Side-chain swaps in a nanobody against a Colwelliaceae antibiotic biosynthesis monooxygenase

The starting design was a 113-residue nanobody (VHH) directed at an antibiotic biosynthesis monooxygenase from Colwelliaceae, possibly a single domain of that protein. All structures and binding effects described here were predicted by computer, and none was measured at the bench.

Target sequence: MKSALLSIVLLLVTTYVQATPTNNKQVRESMKFGMQAVLIAAEGKGDELANFMLEASETVSKMDGCILYLVQQSLIDNSKVLVTELWDNKESHAASLTNEAVRAIIMKAKPIIIGMDHNPAKYIGGHGI

Starting nanobody: EVQLVESGGGVVQPGGSLRLSCVASRITISPLSIAWYRQTPGNQRDWLATIYFFGLLKYADSVKGRFTVSRDNAKNTVYLQMNSLRPEDTALYYCRDPIYDYWGQGTLVTVSS

In silico complex, binder last:
């Protein structure tokens, strides 16, 4: 009985604290860093580029702060490889760019990459994570 | 705090050359993408060129063949080599890290007789 009553009181105190001003809630929310990237392959090299990016994803997905790393290929233009990323913060994303295994894979892909677009973004919300 | 600083601006005659520098502090430049922009009074900043973190180079059509971007990791610097300069190249020139949105303060290039 005493342990059950203490558990109920702790839950009520926790709920009360979470109901305090909206500014505190916003400060506690993660400032997650998002990236929408499109890499553009040389003519006829879309599948090869997609495979390089999928290989890179195997290392990146295991790095601290990586929440999401998706590799997709455009159905309209298969030279376009789309990478969707979500990270705990921009510092974790920056560390991924210095990783030697990731850099080695990207350097192998470099001869077939003719363009890249990127759109850094803040995470707002959604389904899937 | 990360800072980017441009230098190498000045006055040059039409047909002349200048090399601009973008030096990074408190961060290693080799894993960064660096883009060059320019701005004339009353106008938006125009994109000129990008060196991506993996070394790919991309140029705006207006400067392709005249401007070249390079990186010297030992000096933590990205360069913009500008050749065959024209009066319309007169502007304030900026470097930027477009991923993390770091900007330099700009360096002035004047192309005039």
């Amino acid at each position: 009985m005493k342990s059950a009553l203490l558990s109920i009181v702790l839950l009520l105190v926790t709920t009360y604290v979470q109901a305090t001003p909206t500014n505190n809630k916003q400060v506690r929310e993660s400032m997650k860093f998002g990236m929408q990237a499109v890499l553009i392959a040389a003519e006829g090299k879309g599948d090869e580029l997609a495979n390089f990016m999928l290989e890179a994803s195997e290392t990146v997905s295991k790095m601290d702060g990586c929440i999401l790393y998706l590799v997709q290929q455009s159905l309209i233009d298969n030279s376009k490889v789309l990478v969707t990323e979500l990270w705990d913060n921009k510092e974790s994303h920056a560390a991924s760019l210095t990783n030697e295994a990731v850099r080695a894979i990207i350097m192998k892909a470099k001869p077939i990459i003719i363009g890249m677009d990127h759109n850094p973004a803040k995470y707002i919300g959604g389904h899937g994570i | 705090e990360v800072q980017l600083v441009e230098s190498g601006g000045g006055v040059v005659q039409p047909g002349g050359s200048l090399r601009l520098s973008c030096v990074a502090s408190r961060i290693t430049i080799s894993p960064l993408s660096i883009a060059w922009y320019r701005q004339t009074p009353g106008n938006q900043r125009d994109w000129l060129a990008t060196i991506y973190f993996f070394g790919l180079l991309k140029y705006a059509d207006s400067v392709k063949g005249r401007f070249t971007v390079s990186r010297d990791n030992a000096k933590n610097t990205v360069y913009l080599q500008m050749n065959s300069l024209r009066p319309e190249d007169t502007a304030l020139y900026y470097c930027r890290d477009p991923i993390y949105d770091y900007w330099g303060q700009g360096t002035l290039v004047t192309v005039s007789s």

Residues are numbered sequentially along each chain, not by an antibody scheme. The nanobody sat across a surface of helices and strands. In CDR1, Pro31 rested on the target's helical Leu97 and Thr98. In CDR2, Tyr52 lay against target Met116 and His118 and hydrogen-bonded to the Met116 backbone. Binder Phe53 met target Leu97 and Met116, binder Phe54 met Ile106, Ile113 and Met116, and binder Leu56 met Ile114 and Gly115. In CDR3, Ile99 touched target Met35 and His118, while Tyr100 nestled among target Phe33, Lys90, His93 and Ala94, hydrogen-bonding to His93 and the Ala94 backbone.

Each design made one or more swaps in the parent sequence, meaning the best binder up to that point.

Design 1. Tyrosine 100 to leucine, binder against the target: a large predicted regression from the parent sequence. No reliable docked position emerged, so there were no new contacts to examine. Leucine kept a hydrophobic side chain in CDR3 but had neither the ring nor the hydroxyl, and probably could not replace tyrosine's packing and hydrogen bonding around target His93 and Ala94.

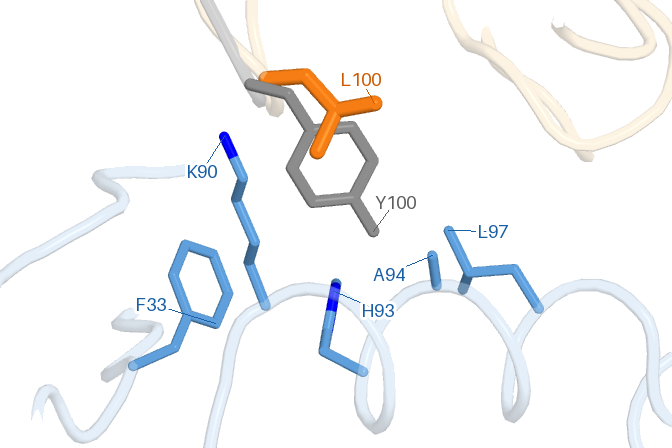
Tyrosine 100 to leucine, overlaid on the parent's pose near target Phe33, Lys90, His93 and Ala94, with the old side chain gray, the new one orange and target residues blue. In every panel, a dashed line is a polar contact in that particular model; the description keeps to bonds found in a majority of the models.

Design 2. With tyrosine 100 to glutamate, predicted binding was impaired. Glu100 still touched target Lys90 and Ala94, hydrogen-bonded to His93, and used its backbone to bond to Lys90. It lost the packing on Phe33 and His93 and the bond to the Ala94 backbone. A polar tip seemed able to do part of tyrosine's job, but not the ring's share.

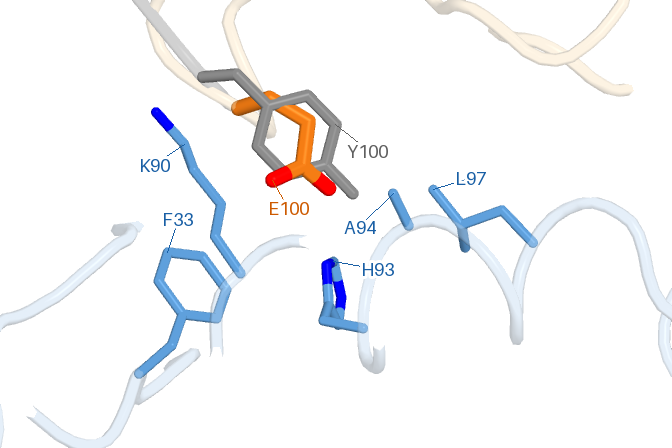
Tyrosine 100 to glutamate, with target Phe33, Lys90, His93 and Ala94.

Design 3. I'd call lysine 58 to arginine a predicted winner for binding. At the edge of CDR2, lysine had only grazed target Asp117, and arginine instead brushed Ile114 and Gly115. Binder Phe54 gained target Lys110, while Tyr52 lost His118, Leu56 lost Gly115 and Ile99 lost Met35. These mixed shifts did not clearly explain the gain. Arg58 was carried forward.

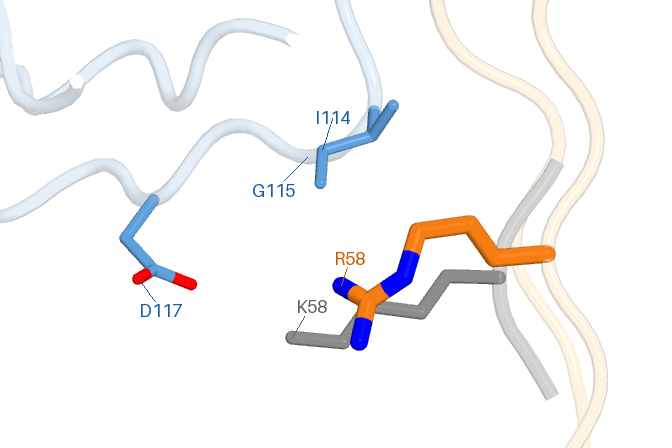
Lysine 58 to arginine, with target Ile114, Gly115 and Asp117.

Design 4. Leucine 56 to isoleucine was a large step back in predicted binding. This CDR2 leucine had covered target Ile113 and Ile114, but isoleucine reached only Ile113. Binder Phe54 also lost target Lys110 and Tyr100 lost its packing on His93, although Pro31, Tyr52 and Ile99 picked up contacts. As the side chains are isomers, shape was the likely cause: isoleucine branches closer to the backbone.

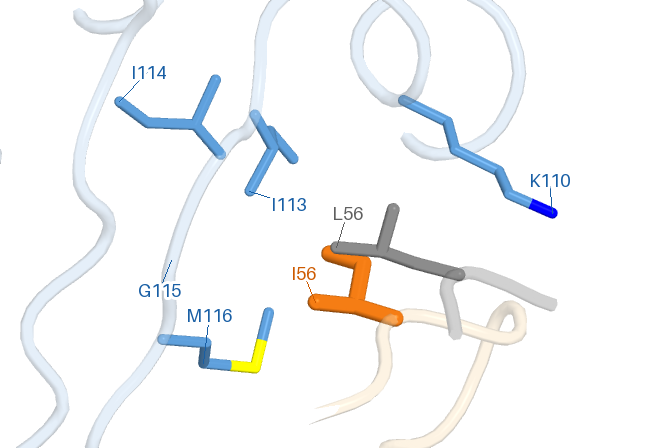
Leucine 56 to isoleucine, with target Lys110 and Ile113 through Met116.

Design 5. Under tyrosine 100 to leucine, now alongside Arg58, modelled binding was severely impaired. Again the nanobody found no dependable placement. The gain in CDR2 apparently could not offset removing the ring from among target Phe33, Lys90, His93 and Ala94.

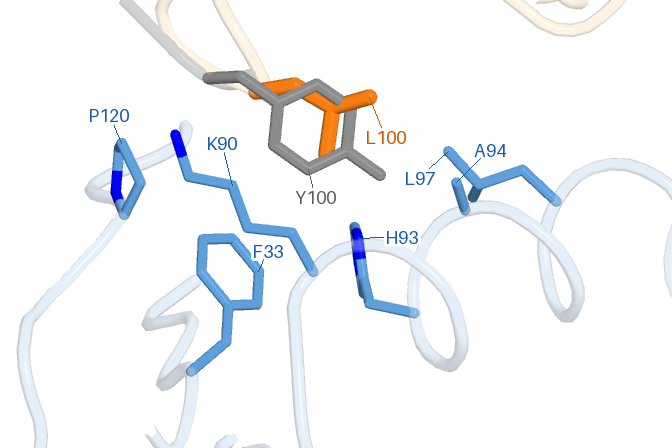
Tyrosine 100 to leucine, with target Phe33, Lys90, His93 and Ala94.

Design 6. I'd call tyrosine 52 to isoleucine, together with tyrosine 100 to leucine, a heavy loser in predicted binding. Ile52 only skimmed target Met116 and His118, without the hydrogen bond to the Met116 backbone. Leu100 kept Ala94 and bonded through its backbone to Lys90, but lost tyrosine's other contacts. Binder Phe53 also came off Met116, while Leu56 regained Gly115. Leu100 alone had already been very costly, so the share due to Ile52 was unclear.

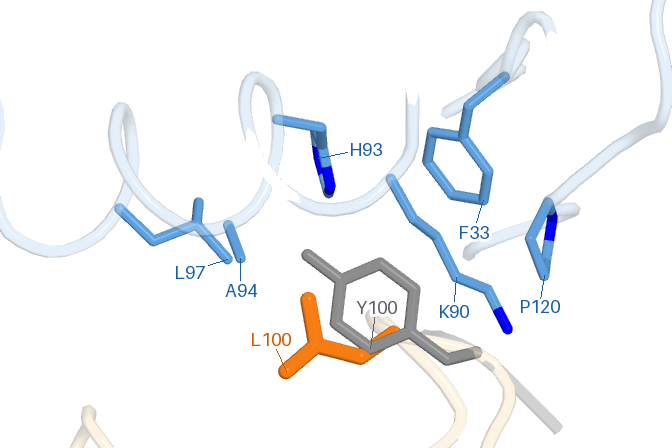
Tyrosine 100 to leucine, with target Phe33, Lys90, His93 and Ala94.

Design 7. Tyrosine 100 to isoleucine, binder against the target: a steep computed regression. The complex had no trustworthy arrangement. Like leucine, isoleucine offered no side-chain hydrogen bond to target His93 or Ala94, suggesting that hydrophobic bulk alone did not satisfy this partly polar site.

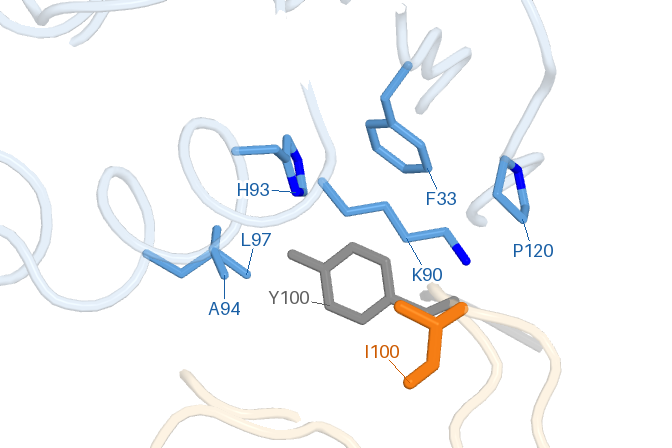
Tyrosine 100 to isoleucine, overlaid on the parent's pose near target Phe33, Lys90, His93 and Ala94.

Design 8. With tyrosine 52 to proline, expected binding was greatly impaired. No convincing bound structure was obtained. Proline could not reproduce tyrosine's reach to the target strand at Met116, and its constrained backbone may also have distorted CDR2.

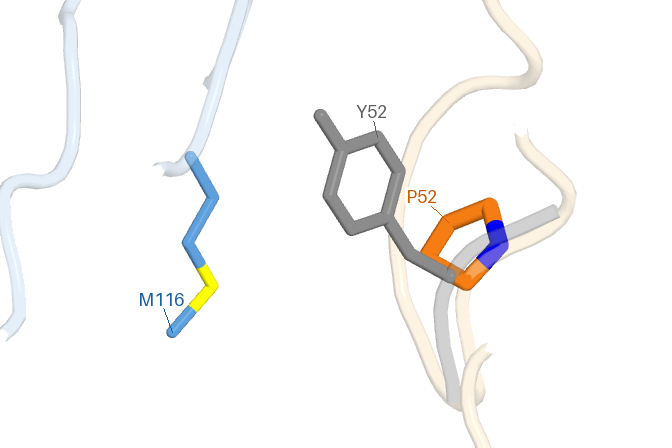
Tyrosine 52 to proline, overlaid on the parent's pose beside target Met116.

Design 9. I'd call tyrosine 52 to histidine, combined with arginine 58 to aspartate, a major predicted loss. His52 made only glancing contact with target Met116 and His118 and lacked the backbone hydrogen bond, perhaps because its ring was too short. Asp58 had no lasting contact where arginine had brushed Ile114 and Gly115. Binder Leu56 traded target Ile113 for Gly115, and Ile99 regained Met35. The effects of the two swaps could not be separated.

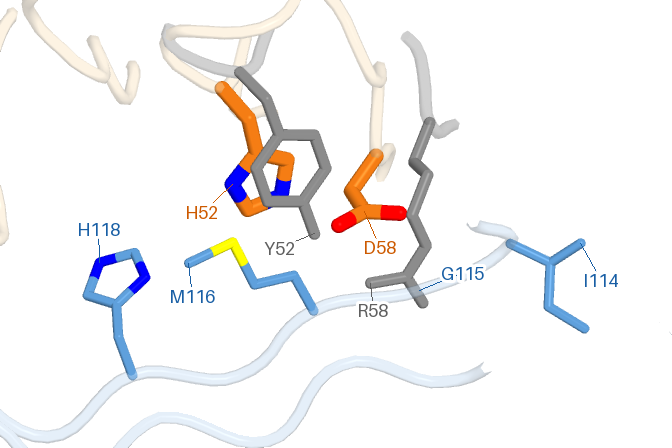
Tyrosine 52 to histidine and arginine 58 to aspartate, with target Ile114, Gly115, Met116 and His118.

Design 10. Leucine 56 to threonine was a predicted regression from the parent sequence. Threonine merely grazed target Lys110 and Ile113, giving up leucine's hold on Ile113 and Ile114. Binder Phe54 lost Lys110, while Tyr52 gained Gly115. Threonine branches early, as isoleucine does, so both may have lacked leucine's reach. The contacts did not show why the more polar residue cost less.

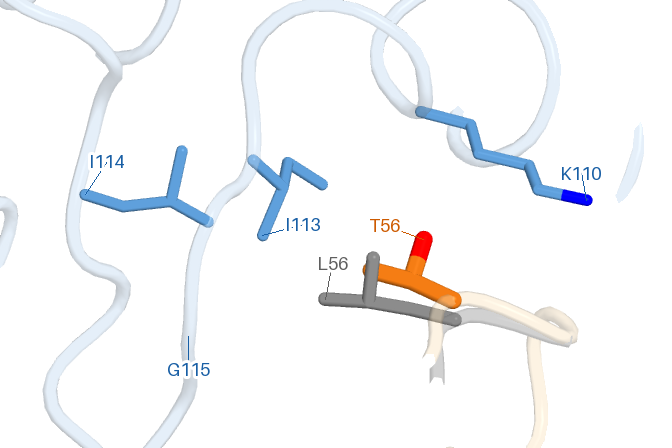
Leucine 56 to threonine, with target Lys110, Ile113, Ile114 and Gly115.

Design 11. Under phenylalanine 54 to aspartate, computed binding was badly impaired. The CDR2 ring had lain against target Ile106, Ile113, Met116 and Lys110. The nanobody now docked differently, with Asp54 just brushing target Lys90. Burying a small charged group in that largely hydrophobic patch was probably too costly.

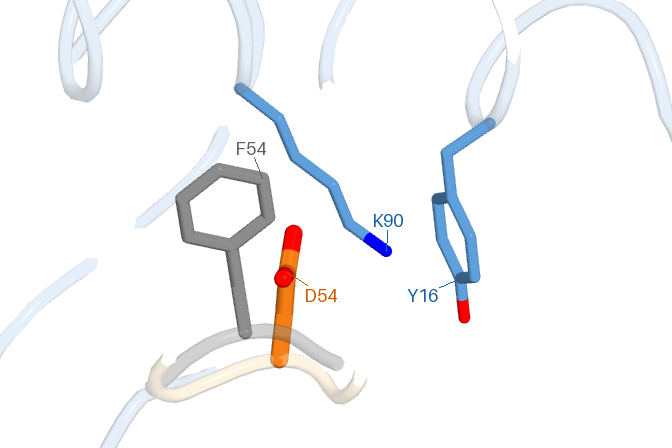
Phenylalanine 54 to aspartate, with the old binder overlaid on the new pose and target Tyr16 and Lys90 drawn.

Design 12. I'd call tyrosine 100 to valine a big loser in the predictions. It yielded no credible binding position. Smaller than leucine and just as nonpolar, valine presumably could neither span the space between target Phe33 and Ala94 nor replace the hydrogen bonds.

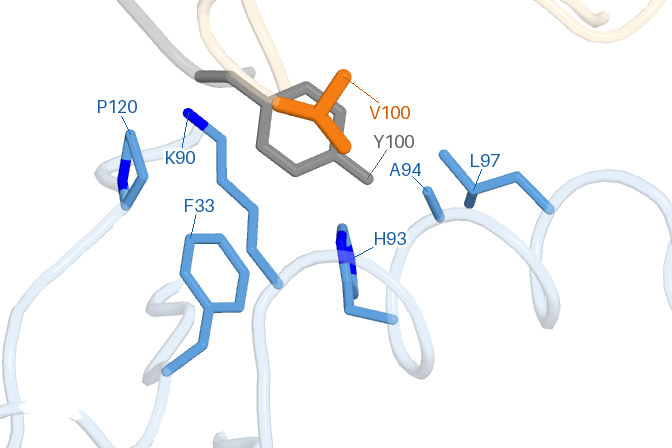
Tyrosine 100 to valine, with target Phe33, Lys90, His93 and Ala94.

Design 13. Tyrosine 52 to arginine, binder against the target: a sharp predicted regression. The placement of the nanobody was too uncertain to read contacts from. Arginine had length and hydrogen-bond donors, but a flexible, charged chain was probably a poor substitute for a rigid ring against target Met116.

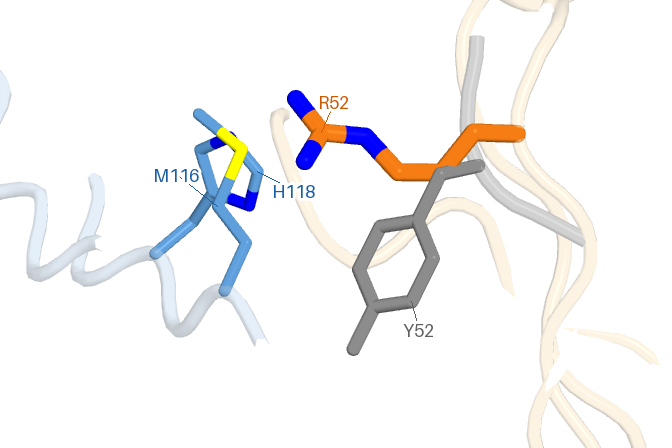
Tyrosine 52 to arginine, overlaid on the parent's pose near target Met116 and His118.

Design 14. With serine 30 to tyrosine, predicted binding was essentially preserved. In CDR1, serine had lightly touched target Arg103, and tyrosine touched Thr98 just as lightly. Binder Phe53 lost its packing on target Met116. The position appeared to have room for a ring but little for it to grip, and the parent sequence stayed as it was.

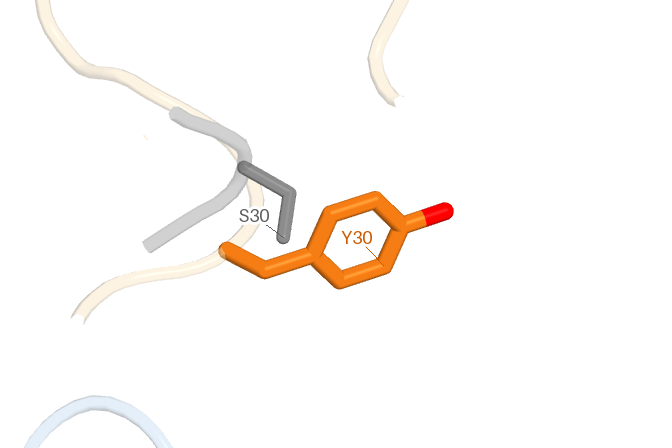
Serine 30 to tyrosine, with no target residue near enough to be drawn.

Design 15. I'd call proline 31 to alanine a winner for modelled binding. Proline had rested on target Thr98, whereas alanine only skimmed Ala94, Leu97 and Thr98. Next door, the backbone of binder Ser30 gained a hydrogen bond to target Arg103, so removing proline may have let CDR1 settle against the helix. Framework Arg71 also came near Arg103, a potentially repulsive pairing. Ala31 joined Arg58 in the parent sequence.

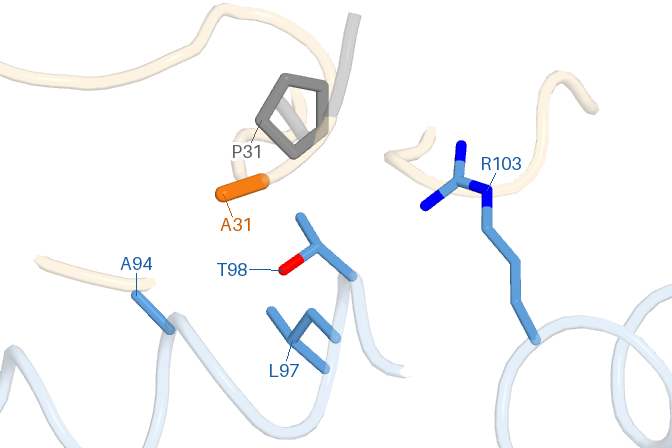
Proline 31 to alanine, with target Ala94, Leu97, Thr98 and Arg103.

Design 16. Tyrosine 52 to leucine was a large regression in expected binding. Tyrosine had lain along target Gly115 and Met116, bonded to the Met116 backbone, while leucine made only faint contact with Met116 and His118. Binder Ser33 lost a hydrogen bond to target His118, Phe53 came off His118, and Leu56 came off Ile113. Tyr52 therefore seemed to help seat its neighbors as well.

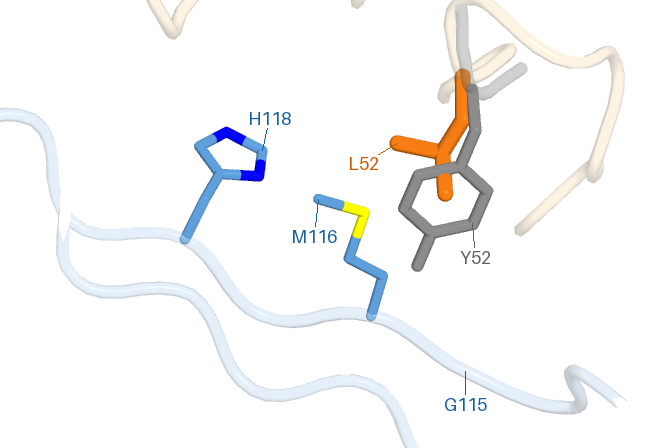
Tyrosine 52 to leucine, with target Gly115, Met116 and His118.

Design 17. With serine 30 to arginine and proline 98 to leucine together, predicted binding was improved. Arg30 kept the backbone hydrogen bond to target Arg103, packed against that residue despite their like charges, and formed a salt bridge with target Glu100. In CDR3, Leu98 rested on target His118, as proline had. Binder Ala31 also settled onto target Ala94. The salt bridge was a plausible contributor, but neither swap was tried alone. Both were kept.

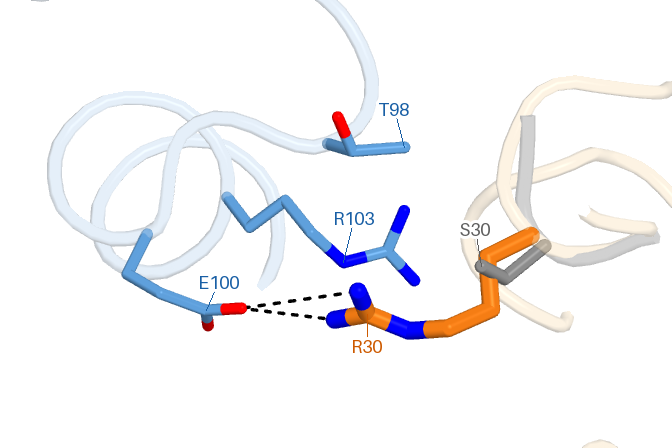
Serine 30 to arginine, with target Thr98, Glu100 and Arg103.

Design 17 was the best overall, carrying Arg30, Ala31, Arg58 and Leu98. Its predicted binding was far better than that of the starting design, and its modelled interface was well defined.

Final nanobody: EVQLVESGGGVVQPGGSLRLSCVASRITIRALSIAWYRQTPGNQRDWLATIYFFGLLRYADSVKGRFTVSRDNAKNTVYLQMNSLRPEDTALYYCRDLIYDYWGQGTLVTVSS

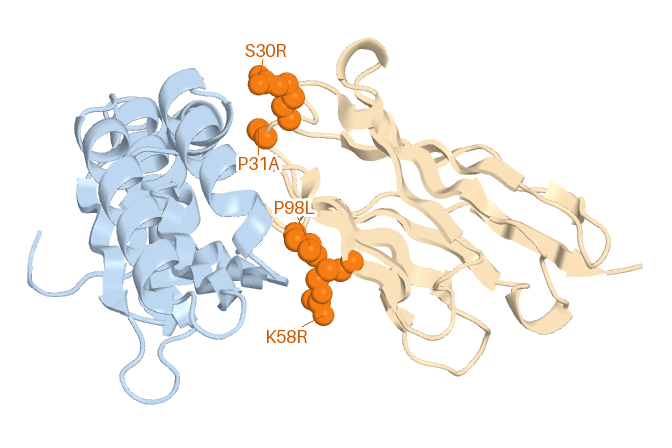
The final complex, with the target pale blue, the binder pale orange and the side chains that differ from the start as orange spheres.

For this target, the predictions favored an aromatic core of binder residues. Position 100 needed tyrosine, to pack among target Phe33, Lys90, His93 and Ala94 while hydrogen-bonding there. Position 52 also needed tyrosine, to lie on target Met116 and bond to its backbone. Phenylalanine 54 suited the patch at target Ile106, Lys110 and Ile113, and leucine 56 suited Ile113 and Ile114. Binder Phe53 and Ile99 covered target Leu97 and His118 in the final model, but were never varied.

The predicted gains came around that core: arginine at binder position 58, a small residue in place of proline at 31, and arginine at 30, facing target Glu100, jointly with leucine at 98. The predictions argued against aliphatic or charged replacements for either tyrosine, proline at 52, aspartate at 54, and side chains that branch close to the backbone at 56.